# Nanobody substitutions against chemotaxis protein CheC

The target is chemotaxis protein CheC from Bacteroidota.

Target sequence: MILSEEQLDYFKEIINIGIGRSANTLNSIVENRVTLKVPAVQLIRVSDLNEKIGYSKGIPQTTISMGFSGELSGQVELVFPSKSALVITNKLANNEIPALEMEQLRNSMLNEIGNIVLNSLIGTLGNLLKIRFNFTVPKVSEYPVIERNIANGSASDFVILAETNFSVKDIGLEGTFILFFEIHSIEQFIALLNKSMH

Starting nanobody, numbered sequentially along the chain: EVQLVESGGGLVQPGGSLRLSCAASGRTLSTYNVGWFRQAPGQEREFVALIYRLIGVTDYSDSAKGRFTISRDNAKNTVYLQMNSLKPEDTGVYFCAAGNYNRFDLDYWGQGTQVTVSS

The predicted pose of the binder on its target:
Amino acid sequence: MILSEEQLDYFKEIINIGIGRSANTLNSIVENRVTLKVPAVQLIRVSDLNEKIGYSKGIPQTTISMGFSGELSGQVELVFPSKSALVITNKLANNEIPALEMEQLRNSMLNEIGNIVLNSLIGTLGNLLKIRFNFTVPKVSEYPVIERNIANGSASDFVILAETNFSVKDIGLEGTFILFFEIHSIEQFIALLNKSMH
Amino acid sequence: EVQLVESGGGLVQPGGSLRLSCAASGRTLSTYNVGWFRQAPGQEREFVALIYRLIGVTDYSDSAKGRFTISRDNAKNTVYLQMNSLKPEDTGVYFCAAGNYNRFDLDYWGQGTQVTVSS
Repeated sequence: MILSEEQLDYFKEIINIGIGRSANTLNSIVENRVTLKVPAVQLIRVSDLNEKIGYSKGIPQTTISMGFSGELSGQVELVFPSKSALVITNKLANNEIPALEMEQLRNSMLNEIGNIVLNSLIGTLGNLLKIRFNFTVPKVSEYPVIERNIANGSASDFVILAETNFSVKDIGLEGTFILFFEIHSIEQFIALLNKSMH
Repeated sequence: EVQLVESGGGLVQPGGSLRLSCAASGRTLSTYNVGWFRQAPGQEREFVALIYRLIGVTDYSDSAKGRFTISRDNAKNTVYLQMNSLKPEDTGVYFCAAGNYNRFDLDYWGQGTQVTVSS
């Protein structure tokens, strides 16, 4: 048993707070009620990671991703059908940009959405864990299957995967929050949790 | 399964204060995240405040920040919403809710208590 039930519960609550605050930020952008499900939180061997992360093939997907590093490293992502990306960008632009011009500005606006929403998530994680993160600028991908290969991919390496679906039914927006946490030293991670729990 | 009962609502003048209580039976509230929501006539239910069970972090809506305080008293199995500097737009039915997630997915709901802010 790698983590105690109490340690896992504590980390799950941190994730729940972070996702909730990020979804609230997204809710403000789309100005419609967001619905979320309880996240599936799993400790996964790196060798199993590609098997665990699969989205519908054949449906165009858009991914906004942001990396973080420090005492804990990983990645956070918003994944949604590409037509849902247009809904979000139109809301950010206040529906004031013609459709042709919107296509040209799409990635820039999605990066801004990522900066607003995913920074809120990473910032909340850092505050609750009492650690400082370095983070990357948001990255937009047209092909949303994230292949997270850890270069030293030993079978003893783990990640924590947290995944939750969200929807805004009034505007047909659906998508997924995905959080990856790289666990390179179980002992260091337990120490981080114990320090944060005090 | 937990049953939630709200109390403390009433009529108050603008600028006044009220303290809402959410009492539970069946199970202890200490095992749940607990929140307050409100609904004005003809409006959708909206989030007001939430307190998380383990960490004790609180979240507030923009309209509640700085004026409302959510708190938990485990000995009384009760969660409170202290509402200060009340405004007419705070008028509505206030619901207590409990669950294991955040403001977007709570499992158990009370019947609500009416808060009316008017002169």

Every structure here is computed, and every statement about binding is a prediction from a modeled interface, not a measurement.

## Round 1: position 101

With arginine in place of Tyr101 in the nanobody's CDR3, predicted affinity is lower. The tyrosine lies against CheC's Asn16, Leu36, Lys37, Val38 and Pro39 and hydrogen-bonds to the Lys37 backbone. The arginine variant cannot be placed reliably, but a flexible, positive side chain is probably a poor match for a largely nonpolar patch that includes a lysine. The starting design remains the parent sequence, the best so far and the base for the next round.

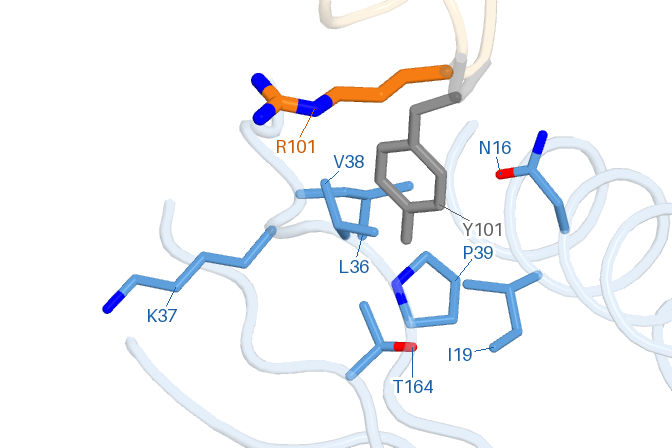
Arginine (orange) in place of Tyr101 (gray), with CheC residues in blue, including Asn16 and Leu36 through Pro39. Throughout, dashed lines are the polar contacts of just the one model drawn; a bond that most other predictions lack is treated as absent in the text.

## Round 2: positions 33 and 105

Proline in place of Asn33 in CDR1, together with serine in place of Asp105 in CDR3, is predicted to destabilize the complex greatly. Both original residues are peripheral here: Asn33 grazes the target's Glu13, and Asp105 brushes its Leu36, Lys37 and Val38. No dependable binding mode emerges for the variant. Proline may distort the backbone, and serine removes a negative charge near Lys37, but the two effects cannot be separated.

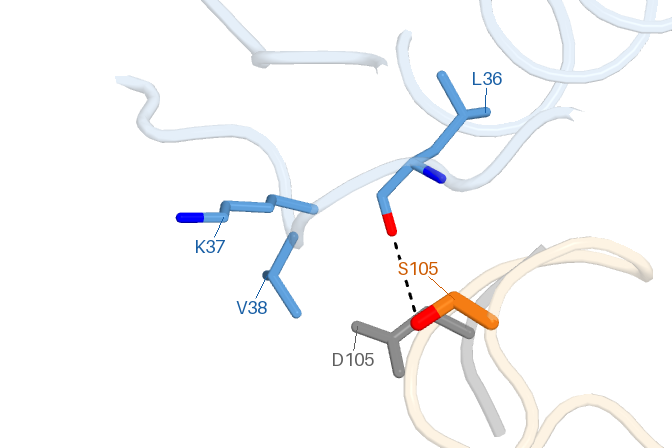
Serine in place of Asp105, beside CheC's Leu36, Lys37 and Val38.

## Round 3: position 101

Phenylalanine in place of Tyr101 gives higher predicted affinity. The ring keeps the same partners on CheC, Asn16 and Leu36 through Pro39, while the hydrogen bond to the Lys37 backbone disappears. That bond is apparently dispensable. One reading is that the patch mainly rewards aromatic packing, and the hydroxyl does not repay the cost of shedding its water. Phe101 joins the parent sequence.

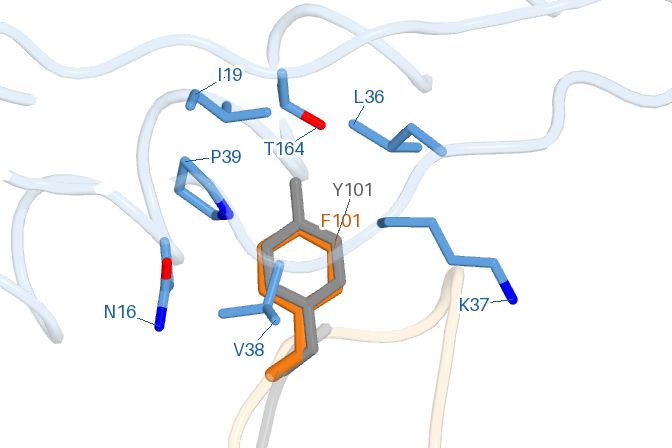
Phenylalanine in place of Tyr101, with CheC's Asn16, Ile19 and Leu36 through Pro39.

## Round 4: positions 54 and 58

Two CDR2 substitutions, methionine in place of Leu54 and glutamate in place of Thr58, are together predicted to stabilize the complex. Met54 preserves leucine's packing on the target's Asp9 and Glu13 and its backbone hydrogen bond to Glu13, and also reaches Tyr10. The nanobody's neighboring Ile55 picks up a contact with CheC's Ile17.

Glu58, like the threonine, only skims the target's Arg21, although its charge is complementary. Methionine's longer reach and glutamate's charge are both plausible contributors, and neither is tested alone. Both enter the parent sequence.

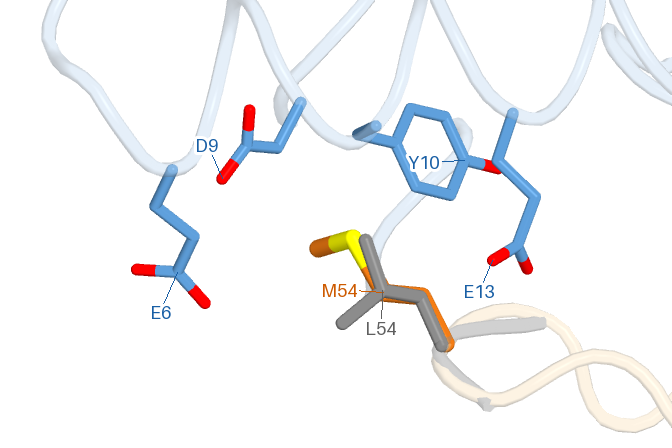
Methionine in place of Leu54, near CheC's Glu6, Asp9, Tyr10 and Glu13.

## Round 5: positions 52 and 55

Predicted affinity is much lower with tryptophan in place of Tyr52 and asparagine in place of Ile55. In the parent sequence, these CDR2 residues cover a helical face of CheC. Tyr52 rests on Glu13 and Ile17, while Ile55 contacts Tyr10, Glu13, Ile14 and Ile17 and makes a backbone hydrogen bond to Glu13. The variant's orientation is uncertain. A larger ring could crowd the helix, a polar amide could suit its isoleucines poorly, or both.

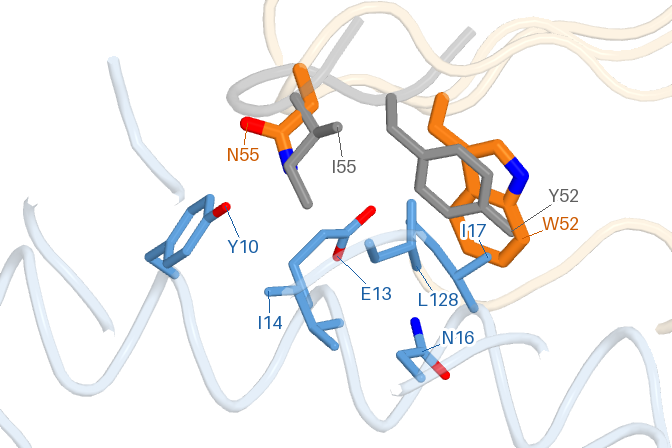
Tryptophan in place of Tyr52 and asparagine in place of Ile55, with CheC's Tyr10, Glu13, Ile14 and Ile17.

## Round 6: position 104

Serine in place of Phe104 in CDR3 is predicted to destabilize the complex severely. The phenylalanine bridges two parts of the target: Gly20, Ala23 and Asn24 on a helix, and Val34 and Leu36 alongside it. Small residues such as glycine and alanine leave room for a ring to lie close to a helix. The serine variant has no trustworthy modeled arrangement, and its short, polar side chain presumably leaves this space unfilled.

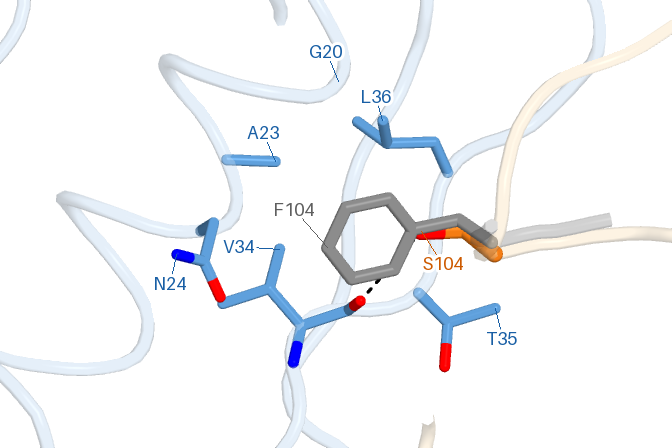
Serine in place of Phe104, facing CheC's Gly20, Ala23, Asn24, Val34 and Leu36.

## Round 7: positions 53 and 103

Combining isoleucine in place of Arg53 with phenylalanine in place of Arg103 makes predicted affinity much lower. Arg53 in CDR2 forms a salt bridge with the target's Asp9, and Arg103 in CDR3 both packs against and hydrogen-bonds to its Asn24. The new contacts are unknown because the variant does not settle convincingly onto CheC. Neither nonpolar side chain can supply the original polar interaction, though it is unclear which loss matters more.

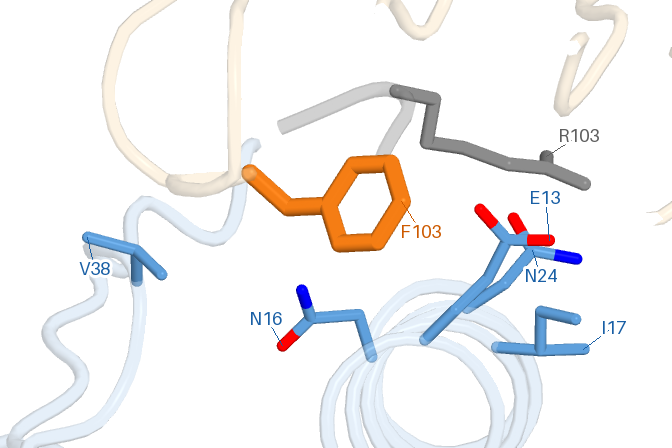
Phenylalanine in place of Arg103, with the variant laid onto the earlier design's pose near CheC's Asn16, Ile17 and Asn24.

## Round 8: position 57

With methionine in place of Val57 in CDR2, predicted affinity is far lower. Valine makes only glancing contact with CheC's Ile17, Arg21 and Leu128 in the parent sequence, whereas methionine packs against all three. The contacts therefore do not explain the loss. Fitting a longer, more flexible side chain may carry a cost, but the safer lesson is that extra contact need not improve a design.

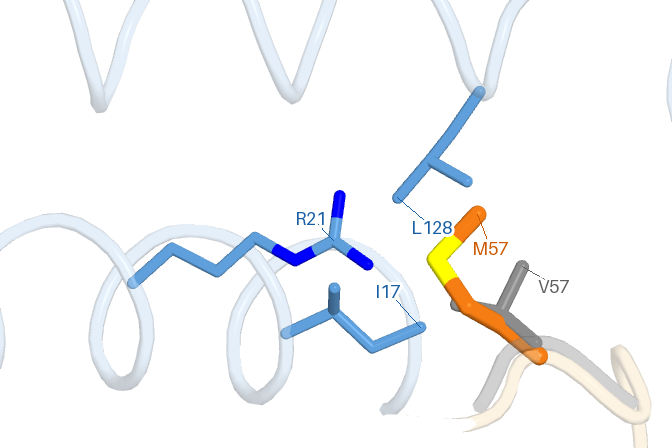
Methionine in place of Val57, beside CheC's Ile17, Arg21 and Leu128.

## Round 9: position 52

Arginine in place of Tyr52 is predicted to destabilize the complex strongly. Tyrosine packs on the target's Glu13 and Ile17, and although arginine could in principle pair with that glutamate, no reliable complex is obtained. The position seems to value the ring's shape and nonpolar surface over an opposite charge. If so, the tryptophan pairing in round 5 cautions against assuming that any ring will serve.

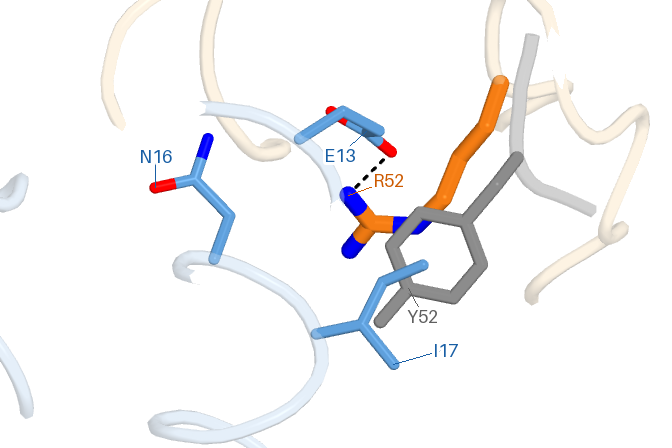
Arginine in place of Tyr52, near CheC's Glu13, Asn16 and Ile17.

## Round 10: positions 53 and 102

A variant with tyrosine in place of Arg53 and tyrosine in place of Asn102 has much lower predicted affinity. Arg53 normally pairs with CheC's Asp9, while Asn102 in CDR3 hydrogen-bonds to the backbone of the target's Asn16 and sits against Gly20. The variant's placement is unresolved. A bulky ring may not fit where asparagine approaches the helix so closely, but the salt bridge is removed at the same time.

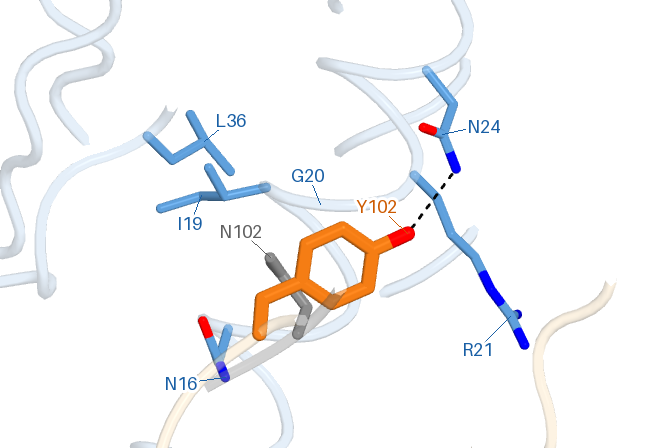
Tyrosine in place of Asn102, with CheC's Asn16, Ile19, Gly20 and Arg21.

## Round 11: position 104

Asparagine in place of Phe104 also leaves predicted affinity far lower. Here too, the model offers no credible replacement for the ring's packing on the target's Gly20, Ala23, Asn24, Val34 and Leu36. Asparagine is larger than serine and could hydrogen-bond to Asn24, yet it rescues nothing. Together, the two single substitutions suggest that this site needs a sizable hydrophobic group.

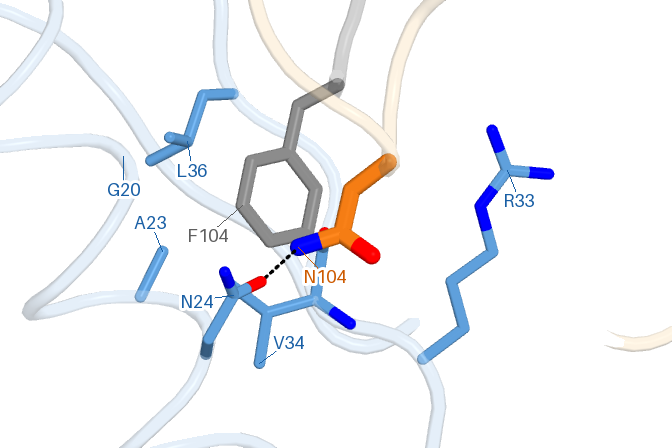
Asparagine in place of Phe104, among CheC's Gly20, Ala23, Asn24, Val34 and Leu36.

## Round 12: position 33

Predicted affinity is essentially unchanged with glutamine in place of Asn33. The longer amide brushes CheC's Asn16 as well as Glu13, and the nanobody's Val57 settles against the target's Ile17. Position 33 still makes only marginal contact, which probably explains why it tolerates a conservative change without benefiting. The parent sequence keeps asparagine.

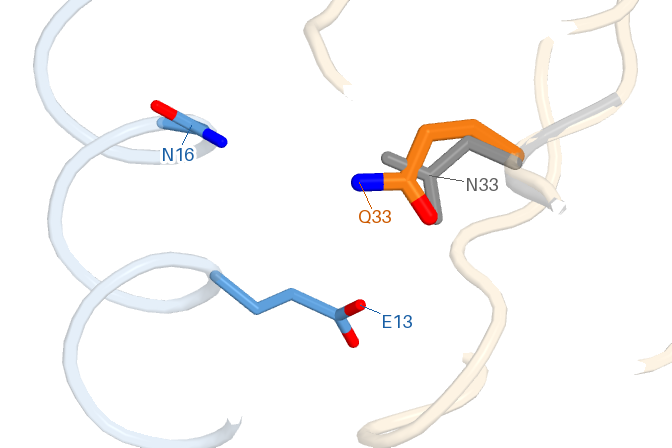
Glutamine in place of Asn33, near CheC's Glu13 and Asn16.

## Round 13: position 53

On its own, tyrosine in place of Arg53 is predicted to destabilize the complex. The salt bridge to the target's Asp9 gives way to faint contact with Asp9 and Glu13, and added packing of the nanobody's Val57 on CheC's Ile17 does not compensate. A positive charge appears better suited to this acidic stretch. The loss is smaller than in round 10, which suggests that tyrosine at position 102 adds a penalty there.

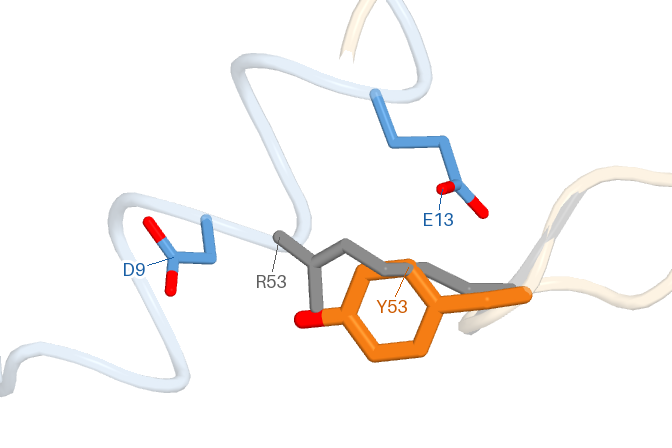
Tyrosine in place of Arg53, beside CheC's Asp9 and Glu13.

## Round 14: positions 55 and 104

Introducing tryptophan in place of Ile55 and tryptophan in place of Phe104 makes predicted affinity much lower. Both original residues are well packed, Ile55 on the target's Tyr10, Glu13, Ile14 and Ile17, and Phe104 between its helix and Val34 and Leu36. The variant lacks a clear docking geometry. Since both replacements are largely hydrophobic, excess bulk is a reasonable suspect, although either site could be responsible.

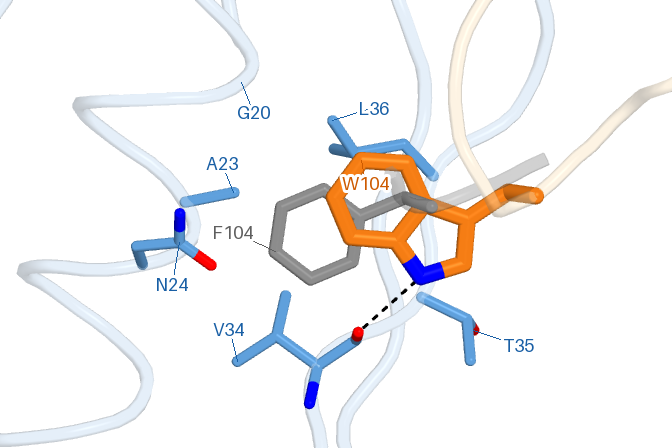
Tryptophan in place of Phe104, with CheC's Gly20, Ala23, Asn24, Val34 and Leu36.

## Round 15: position 105

Threonine in place of Asp105 yields lower predicted affinity. Though peripheral in the starting design, Asp105 forms a salt bridge with CheC's Lys37 in the current parent sequence. Threonine trades this for a hydrogen bond to the backbone of the target's Leu36. The neutral bond seems to be worth less than the charge pair, so aspartate stays.

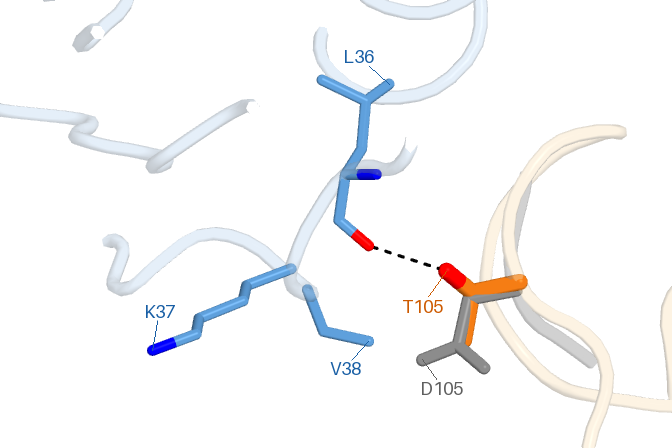
Threonine in place of Asp105, next to CheC's Leu36, Lys37 and Val38.

## Round 16: position 101

Restoring tyrosine in place of Phe101 is predicted to destabilize the complex greatly. The ring retains its packing on CheC's Asn16 and Leu36 through Pro39 and regains the hydrogen bond to the Lys37 backbone. The direction agrees with round 3, now with Met54 and Glu58 present. Burying the hydroxyl may again be costly, but the contacts do not account for so large a difference.

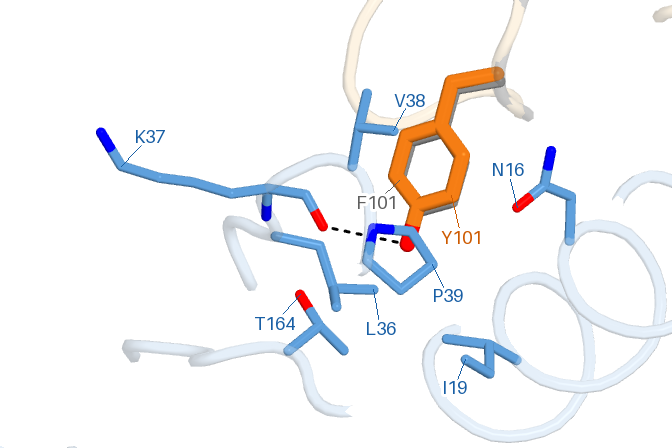
Tyrosine in place of Phe101, with CheC's Asn16, Ile19 and Leu36 through Pro39.

## Round 17: position 53

With proline in place of Arg53, predicted affinity is much lower. Proline cannot form the salt bridge to the target's Asp9, and the variant has no well-defined position on CheC. Tyrosine also loses that bridge but does less harm, so proline's backbone constraint may additionally disturb CDR2, where Met54 and Ile55 both make backbone hydrogen bonds to the target's Glu13.

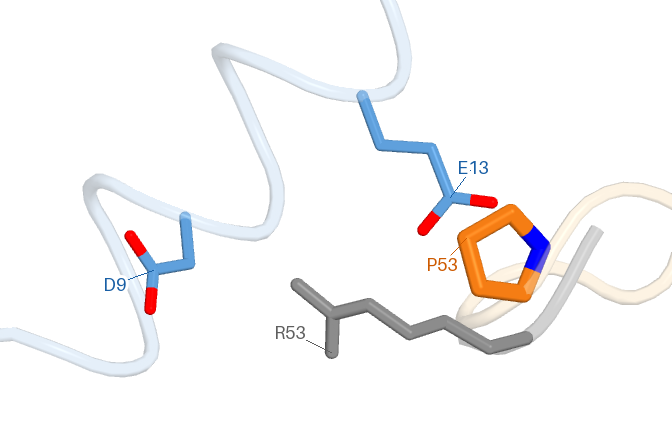
Proline in place of Arg53, near CheC's Asp9 and Glu13.

## The resulting design and what CheC asks of a binder

The best design is the parent sequence from round 4, carrying Met54, Glu58 and Phe101. Its interface is modeled with confidence, and its predicted affinity is much higher than that of the starting nanobody.

Final sequence: EVQLVESGGGLVQPGGSLRLSCAASGRTLSTYNVGWFRQAPGQEREFVALIYRMIGVEDYSDSAKGRFTISRDNAKNTVYLQMNSLKPEDTGVYFCAAGNFNRFDLDYWGQGTQVTVSS

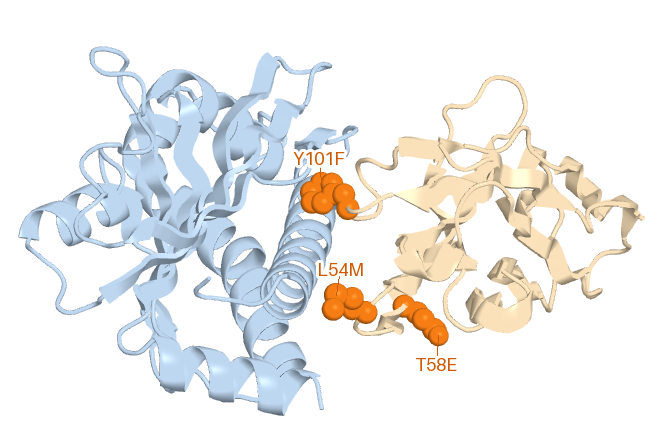
The whole final complex, with CheC pale blue, the nanobody pale orange and side chains that differ from the start as orange spheres.

The predictions favor two phenylalanines in CDR3: Phe101 against CheC's Asn16 and Leu36 through Pro39, and Phe104 across its Gly20, Ala23, Asn24, Val34 and Leu36. In CDR2, they favor keeping Tyr52 and Ile55 on the helical face around the target's Glu13 and Ile17, with Met54 and Glu58 supported as a pair and a compact valine at 57.

Around this packing, they favor a positive residue at 53 for CheC's Asp9 and a negative one at 105 for its Lys37. The nanobody's Asn102 and Arg103 supply hydrogen bonds to the target's Asn16 and Asn24, though neither is changed alone. The final model also pairs the nanobody's Asp59 and framework Glu44 with CheC's Arg21 and Arg33, respectively, and shows a backbone hydrogen bond from its Asn100 to the target's Asn16, all untested by substitution.

The predictions argue against small polar residues at 104, arginine at 52 or 101, tyrosine at 101, methionine at 57, and giving up the charges at 53 and 105. Tryptophan also fares poorly, although it is tried only in paired substitutions. Overall, they favor closely fitted hydrophobic side chains bordered by complementary charges.